Scientist: The target is a putative conserved secreted protein from an unclassified Synechococcus.

Target sequence: MGSSPALARPWLYLSSFSHGGTGEACLRDARIALADFGFTRDVETSRFDSQEGGHVEALLSNAPVRAKIECDPKLGVTSLAVTGLNNDLTYDKYSDLFDAEW

Starting antibody Fv, numbered sequentially along each chain: VH: QVHLVQSGAEVKEPGSSVTVSCKASGGKNGNYLISWVRQAPGQGLEWMGGIILESGTATSAQRFQGRVTFTADESTTTVYMDLSSLRSDDTAVYYCARSRIHYMIGDDDGIKLFFDSWGQGTLVTVSS VL: EIVMTQSPATLSLSSGERATLSCRASRSIGTNLAWYQQKPGQAPRLLIYDASSRATGFSARFAGSGSGTEFTLTISSLQSEDSAIYYCQQFDSSGRFTFGQGTKVEIK

Structure prediction before any mutation:
């Protein structure tokens, strides 16, 4: 029985922060930020049943990195998650989104 | 790009106080820790304490408790360090430094803090 | 309080040599370790985060390794621009930090 190569370790970076404004403004600004940093593949927006806030997610155009942003205006909190198989790239893209204004 | 810009150099008398400001431009949406690190001439780096921009929650290193105060103005993304009862051995370059506050899952899960941006430094000279 | 101890205090090497810098924590810190480079008259600059991840803008000649209490920074082929003081730094989740005392790297 031969050994298999080690599986790549998935990385995830997650933050939540206070975020004002409406759910629609947050979702719109999140989509723009994702696009600005190259998250242009499989872009999806979904809304909470309440129609106040929701999620935007997308894949990085040329690598296995996924971002998801949740906008919850009732709580006044937005969450950012970025996951991928390569830590350097995953953290670099996470940092881009974290540091941007959206 | 996040840039940290500090107030200018200060010359102070012993026993007085100094306020050094640190203005962050860019990157205002996330939750950041702004720390203060000083370096006396020819010496290493010494963490003094810090403040979380969103909450205003501050922590001081034990050595500086009672002498240092950190405040934040979230609307201008500026933090302030007040150091009182100055002595000649407080002569140093004072840096502000920024860490993102985030949770990481990977090799060692948890909250991860690294000073990814540094201000240019503010020389505070306490005359003898 | 967690004490960070660096060795050696000064490392004098010829250009092209491999530099190895050591950092030891007084108790386990997992991978909550960063390395900073500081050149004269400049602010420190983040070099390695999370023990082994290289910050943007640094050559692959820089590599960090270790976990727990023992950490190493390696510069595989020392260049003149690598002359600096290198600090390791730990943090805890409450936002408290300590630095090692630094290792000065010099080119002979």
């Amino acid at each position: 029985m031969g050994s298999s190569p080690a599986l790549a370790r998935p990385w995830l970076y997650l933050s939540s922060f206070s975020h004002g404004g409406t759910g629609e403004a947050c979702l719109r600004d999140a989509r723009i930020a994702l696009a600005d940093f190259g998250f242009t593949r499989d872009v999806e927006t979904s809304r909470f049943d309440s129609q106040e806030g929701g999620h935007v997610e997308a894949l990085l155009s040329n690598a296995p990195v996924r971002a998801k942003i949740e906008c919850d205006p009732k709580l006044g909190v937005t969450s950012l998650a970025v996951t991928g198989l390569n830590n350097d790239l995953t953290y670099d893209k996470y940092s881009d989104l974290f540091d941007a204004e959206w | 790009q996040v840039h940290l810009v500090q107030s200018g150099a200060e010359v102070k008398e012993p026993g007085s106080s100094v306020t050094v400001s640190c203005k962050a431009s860019g990157g205002k949406n996330g939750n950041y820790l702004i720390s203060w690190v000083r370096q006396a001439p020819g010496q290493g780096l010494e963490w003094m304490g810090g403040i979380i921009l969103e909450s205003g929650t501050a922590t001081s290193a034990q050595r500086f408790q009672g002498r240092v105060t950190f405040t934040a103005d979230e609307s201008t993304t500026t933090v302030y360090m007040d150091l009182s009862s100055l002595r000649s051995d407080d002569t140093a370059v004072y840096y502000c430094a920024r860490s993102r506050i985030h949770y990481m899952i990977g090799d060692d899960d948890g909250i991860k803090l690294f000073f990814d941006s540094w201000g240019q430094g503010t020389l505070v000279t306490v005359s003898s | 309080e967690i004490v960070m101890t660096q060795s050696p205090a000064t490392l004098s090497l010829s250009s092209g040599e491999r530099a190895t810098l050591s950092c030891r924590a007084s108790r386990s810190i997992g991978t909550n370790l960063a390395w900073y480079q500081q050149k004269p008259g400049q602010a420190p600059r983040l070099l390695i985060y999370d023990a082994s991840s290289r910050a943007t803008g640094f050559s692959a000649r820089f590599a960090g390794s270790g976990s727990g209490t023992e950490f190493t920074l390696t510069i595989s082929s020392l260049q003149s621009e690598d002359s600096a003081i290198y600090y390791c730094q730990q943090f805890d989740s409450s936002g408290r930090f300590t630095f090692g005392q630094g290792t000065k790297v010099e080119i002979k």

The structures and binding effects, however plausible, are computed rather than measured.

What happens with VH Y103->M/G106->A?

Colleague: That design is less likely to bind than the start, by the model. VH Y103 originally pairs its backbone with target L14, and the VH G106 backbone hydrogen-bonds to target R9. The variant cannot be placed reliably, so its contacts are unknown. Side chains can influence backbone bonds by changing a loop's shape, and either mutation might do that here.

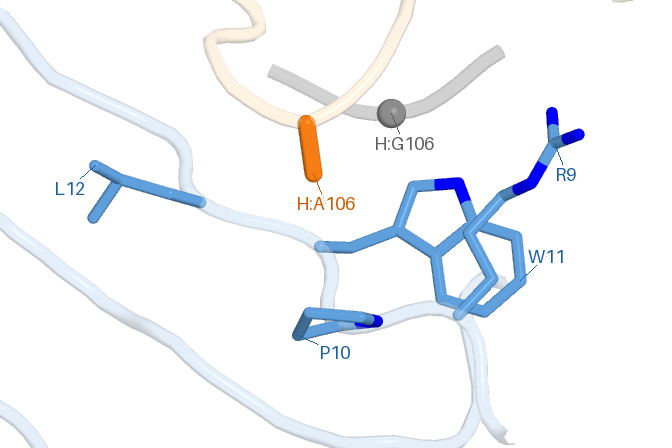
VH G106->A beside target R9, P10, W11 and L12, with the old side chain gray, the new one orange and target residues blue. These views use one predicted model apiece and draw its polar contacts as dashes; some don't hold up in repeat predictions, and the text doesn't count them.

Scientist: How about VH I101->T, in CDR-H3?

Colleague: It is inferior by the score, so the start remains the running best. The isoleucine only grazes target S15 and F98, and the threonine design has no dependable pose. Such faint contacts don't explain the loss, though the larger nonpolar side chain may help support the loop.

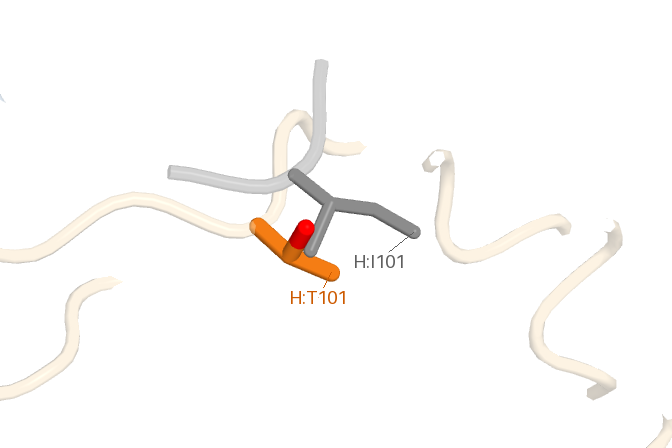
VH I101->T, with no target residue near enough to be drawn.

Scientist: And VH G27->S/R100->Y?

Colleague: By the model, binding is less likely. VH G27 makes a backbone bond with target D99. VH R100 forms a salt bridge with that same aspartate, hydrogen-bonds to target Y91 and S95, and rests against S95 and F98. The new arrangement is uncertain. Tyrosine cannot supply the positive charge, a plausible cost, although the serine may contribute.

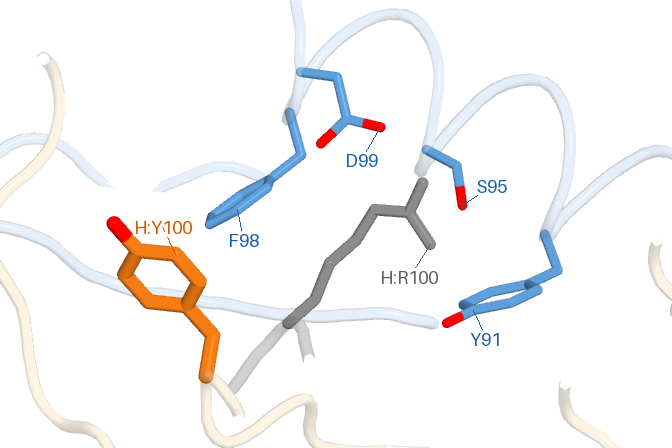
VH R100->Y with target Y91, S95, F98 and D99.

Scientist: What does VH G30->M do in CDR-H1?

Colleague: It is superior by the score and becomes the running best. Glycine brushes target F17 and F98, and methionine only brushes F17. Elsewhere, VH F114 gains packing against target Y91, while VH K28 leaves target E101 and VH Y32 loses target F98 and D99. The interface seems to settle differently, but these contacts don't clearly explain the gain.

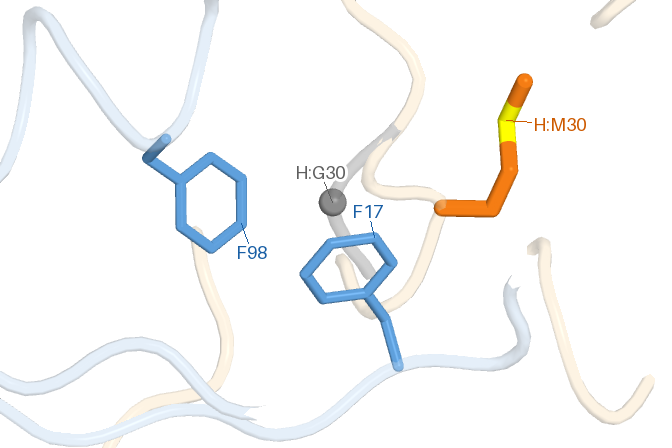
VH G30->M near target F17 and F98.

Scientist: Keeping that methionine, what about VH G27->D/I105->V?

Colleague: The design is far less likely to bind, by the model. In the running best, the VH G27 backbone bonds to target D99 and E101, while VH I105 pairs its backbone with target L12 and packs against it. No trustworthy pose emerges afterward. Aspartate might be repelled by those acidic residues, and the shorter valine might cover the leucine less well.

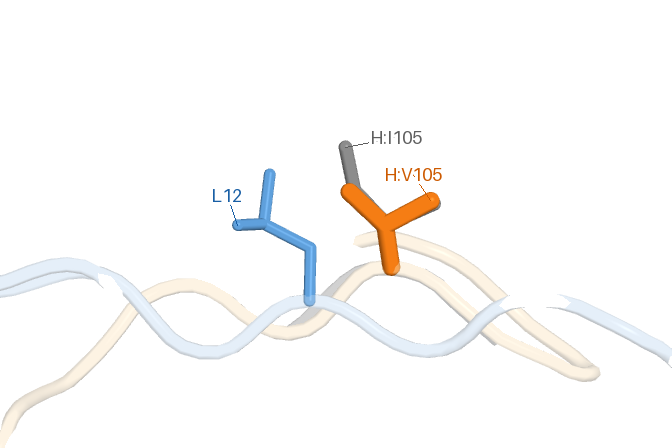
VH I105->V next to target L12.

Scientist: How does VH N29->L/D107->S fare?

Colleague: By the score, it is inferior to the running best. VH N29 hydrogen-bonds to target S15 and lies against F17 and F98. VH D107 makes a salt bridge with target R9 and contacts W11. Leucine lacks a hydrogen-bonding side chain and serine lacks the charge, but with no reliable placement, neither can be singled out.

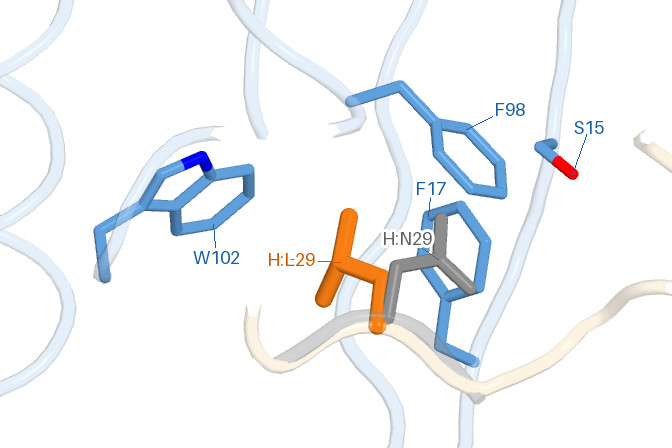
VH N29->L among target S15, F17, F98 and W102.

Scientist: What about VH N29->Y/R100->M?

Colleague: That one is far inferior by the score, and its pose is unresolved. Tyrosine puts a large ring where asparagine fits beside target S15, F17 and F98. Methionine keeps some of arginine's reach, but cannot reproduce its salt bridge to target D99 or its hydrogen bonds to Y91 and S95. Either change could be costly.

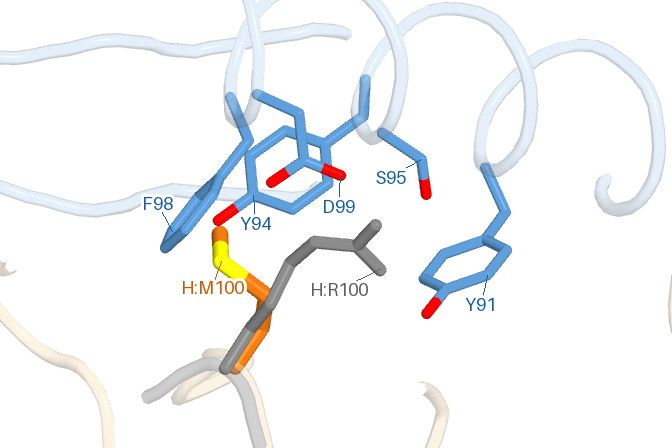
VH R100->M, laid onto the earlier design's pose, with target Y91, Y94, S95, F98 and D99.

Scientist: Suppose the mutations are VH F114->I/VL Y49->F?

Colleague: The model makes this design more likely to bind, and both carry forward. The two positions, in CDR-H3 and the VL framework, press against target Y91 before and after. VH D116 now hydrogen-bonds to that tyrosine, and packing appears between VH Y32 and target F98, and between VL S53 and target N87. Trimming bulk and removing a hydroxyl may give target Y91 a better nonpolar seat, though the credit can't be divided.

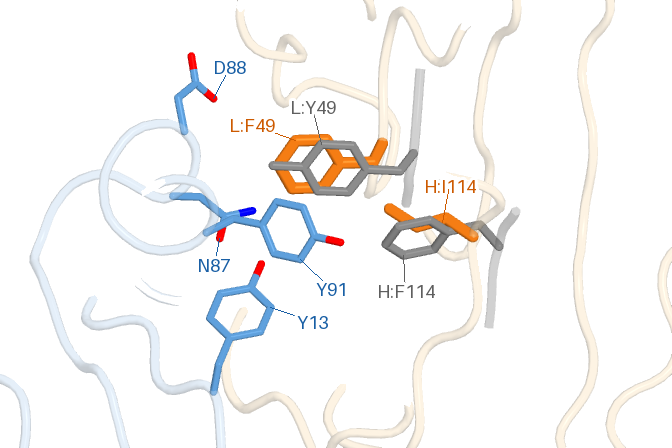
VH F114->I/VL Y49->F around target Y13, N87, D88 and Y91.

Scientist: What comes of VH M104->V/VL R54->N?

Colleague: It is superior by the score, giving a new running best. Valine keeps methionine's packing against target W11 and Y13. VL position 54 bonds to target D88 through its backbone with either side chain. VH D116 gains packing with target Y91, while the contacts of VH G27 with target E101 and VL S53 with target N87 lose a bond and packing, respectively. Beta-branched valine may suit a loop lying along a target strand, but its effect isn't isolated.

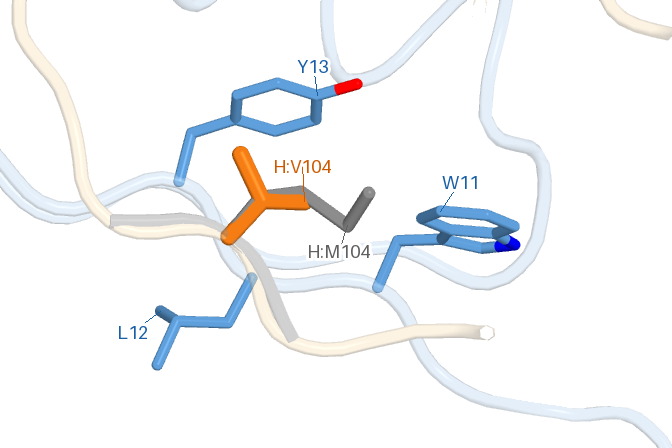
VH M104->V against target W11, L12 and Y13.

Scientist: And VH K28->D/N31->M?

Colleague: Binding becomes far less likely, by the model, with no convincing pose. VH K28 sits at the fringe of target A100 and E101, and VH N31 hydrogen-bonds to the target S16 backbone. Reversing the charge near an acidic stretch could be unfavorable, and methionine lacks the amide suited to that bond.

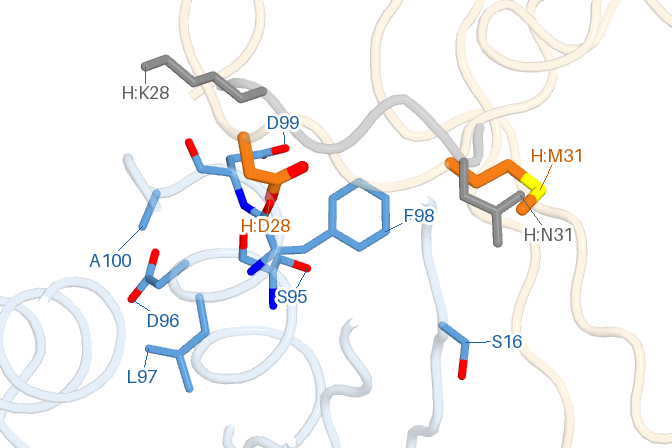
VH K28->D/N31->M, laid onto the earlier design's pose, near target S16, F98, D99 and A100.

Scientist: Where does VH R100->S/V104->W land?

Colleague: It is far inferior by the score. Serine retains contact with target F98 but loses arginine's bonds to Y91, S95 and D99. Tryptophan finds no lasting contact where valine meets target W11 and Y13, suggesting it is too bulky. VH I101 also loses its backbone bond to target S15, and the contacts gained elsewhere apparently don't compensate.

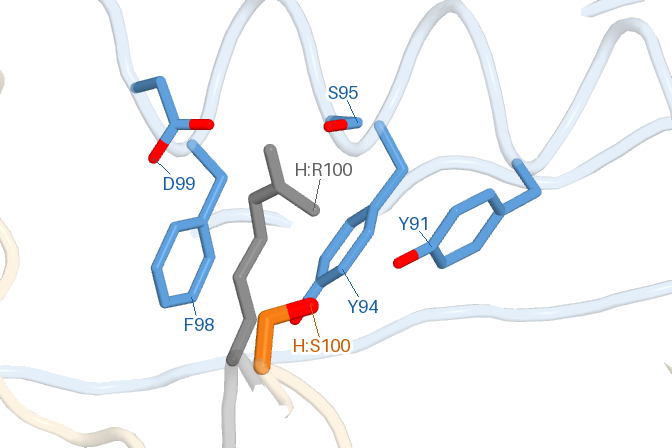
VH R100->S facing target Y91, Y94, S95, F98 and D99.

Scientist: How about VH V104->T/VL D50->G?

Colleague: This design is less likely to bind, by the model. Threonine, similar to valine in shape but polar, keeps target Y13 and adds a hydrogen bond to the L12 backbone. However, both mutated positions stop packing against target W11. Covering that tryptophan may matter more than the extra bond.

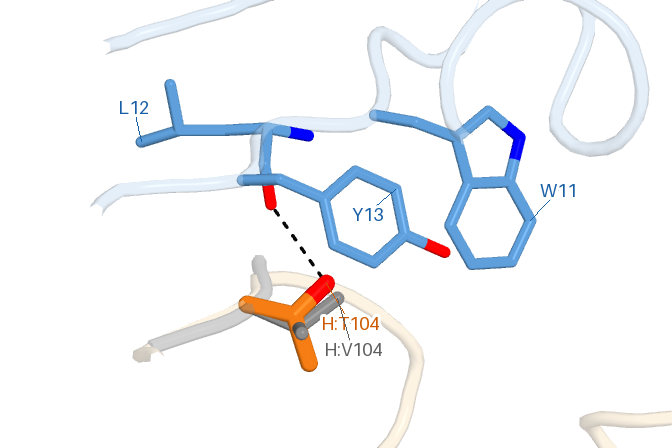
VH V104->T beside target W11, L12 and Y13.

Scientist: What does VH N31->R/VL T56->S give?

Colleague: A design that is inferior by the score. Arginine preserves the bond to the target S16 backbone and adds packing with F17, but VH E54 loses its hold on target F17 and S18. Serine also gives up threonine's hydrogen bond to target D92. Those losses may outweigh the gains, which include a bond from VH Y32 to target D99.

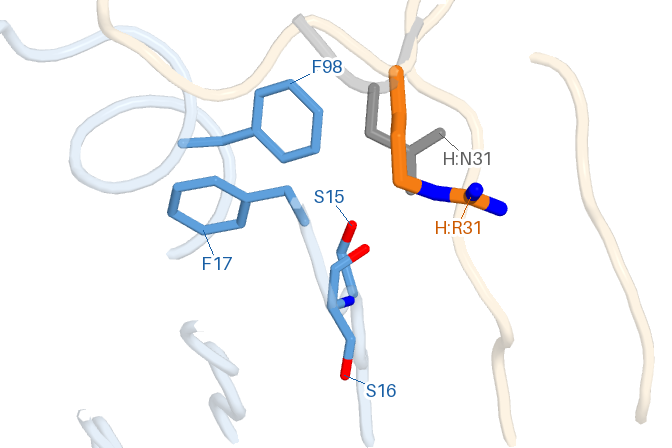
VH N31->R with target S15, S16, F17 and F98.

Scientist: And VH G106->P/VL F49->Y?

Colleague: By the model, it is far less likely to bind. Proline lies against target R9 and W11, which glycine only skims, but neighboring VH D107 loses its salt bridge and packing with them. The restored VL tyrosine still meets target Y91, yet VH D116 no longer hydrogen-bonds there. A stiffened loop, the returning hydroxyl or both could be responsible.

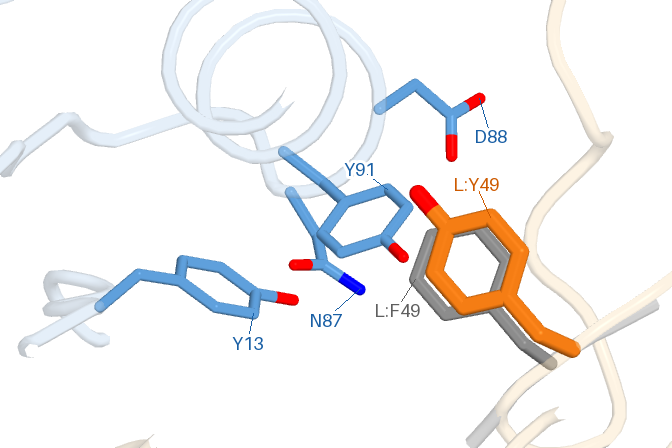
VL F49->Y near target Y13, N87, D88 and Y91.

Scientist: What happens with VH I114->F/D116->E?

Colleague: The score rates it far inferior. Phenylalanine contacts target Y91 as isoleucine does, but glutamate hardly engages that ring, losing aspartate's hydrogen bond and packing. Since the charge is unchanged and both side chains grow, I infer that the fit around this tyrosine is tight.

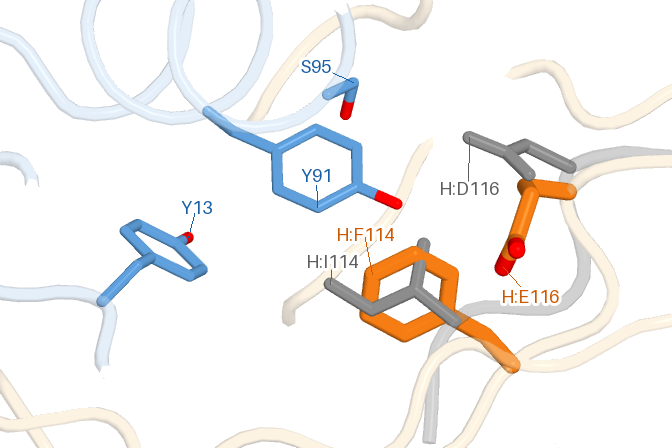
VH I114->F/D116->E with target Y13, Y91 and S95.

Scientist: How does VH E54->Q/V104->G compare?

Colleague: It is far less likely to bind than the running best, by the model. In CDR-H2, glutamine keeps the bond to the target S18 backbone but loses packing with F17 and S18. Glycine gives up valine's contacts with target W11 and Y13. VH D107 also leaves target W11, and VH H102 loses its bond to target Y94. Weaker coverage of these aromatics is a likely cause.

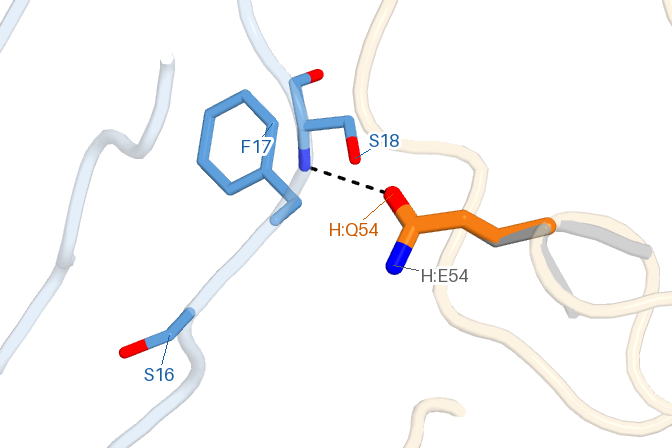
VH E54->Q beside target S16, F17 and S18.

Scientist: What about VH G27->N/D107->S?

Colleague: That design is superior by the score and becomes the running best. Asparagine, like glycine, only grazes target D99 and A100. Serine trades the salt bridge with target R9 for a backbone hydrogen bond and stays against W11, while VH N29 gains a bond to the target F98 backbone. The salt bridge thus seems dispensable here. The same serine accompanies a loss when paired with VH N29->L, which casts suspicion on that leucine, although the backgrounds differ.

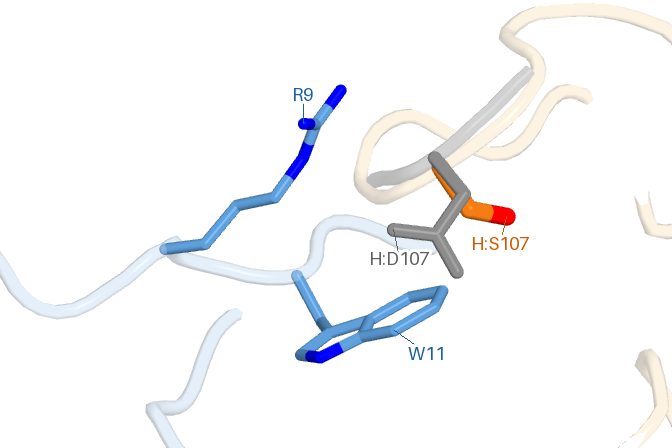
VH D107->S next to target R9 and W11.

Scientist: Which design is best overall?

Colleague: That one, which is far more likely to bind than the start, by the model, and has a confidently predicted interface. It carries VH G27->N/G30->M/M104->V/D107->S/F114->I and VL Y49->F/R54->N.

Final sequence: VH: QVHLVQSGAEVKEPGSSVTVSCKASGNKNMNYLISWVRQAPGQGLEWMGGIILESGTATSAQRFQGRVTFTADESTTTVYMDLSSLRSDDTAVYYCARSRIHYVIGSDDGIKLIFDSWGQGTLVTVSS VL: EIVMTQSPATLSLSSGERATLSCRASRSIGTNLAWYQQKPGQAPRLLIFDASSNATGFSARFAGSGSGTEFTLTISSLQSEDSAIYYCQQFDSSGRFTFGQGTKVEIK

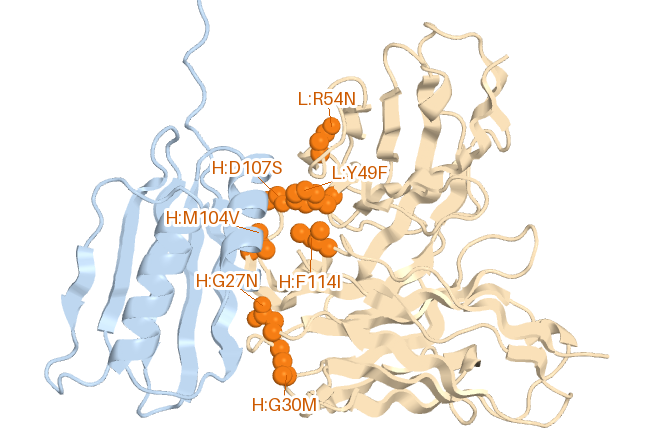
The whole final complex, with the target pale blue, the binder pale orange and side chains that differ from the start as orange spheres.

Scientist: So what does this target want from a binder?

Colleague: Along the target's helical face, the predictions favor arginines at VH 98 and 100 to pair with target D99, the latter also bonding to target Y91 and S95. They favor surrounding target Y91 with nonpolar VH I114 and VL F49, plus a short hydrogen-bonding partner, VH D116.

Along the target's strand, they favor backbone bonds from VH I101, Y103 and I105, with a compact nonpolar residue at VH 104 against target W11 and Y13. Polar VH N29, N31 and E54 combine hydrogen bonds with packing around target F17, and methionine is preferred to glycine at VH 30.

Most mutations come in pairs, so individual lessons are tentative. Still, the predictions argue against replacing VH R100, putting acids at VH 27 or 28, threonine at VH 101, or alanine or proline at VH 106, and against crowding target Y91 or uncovering target W11.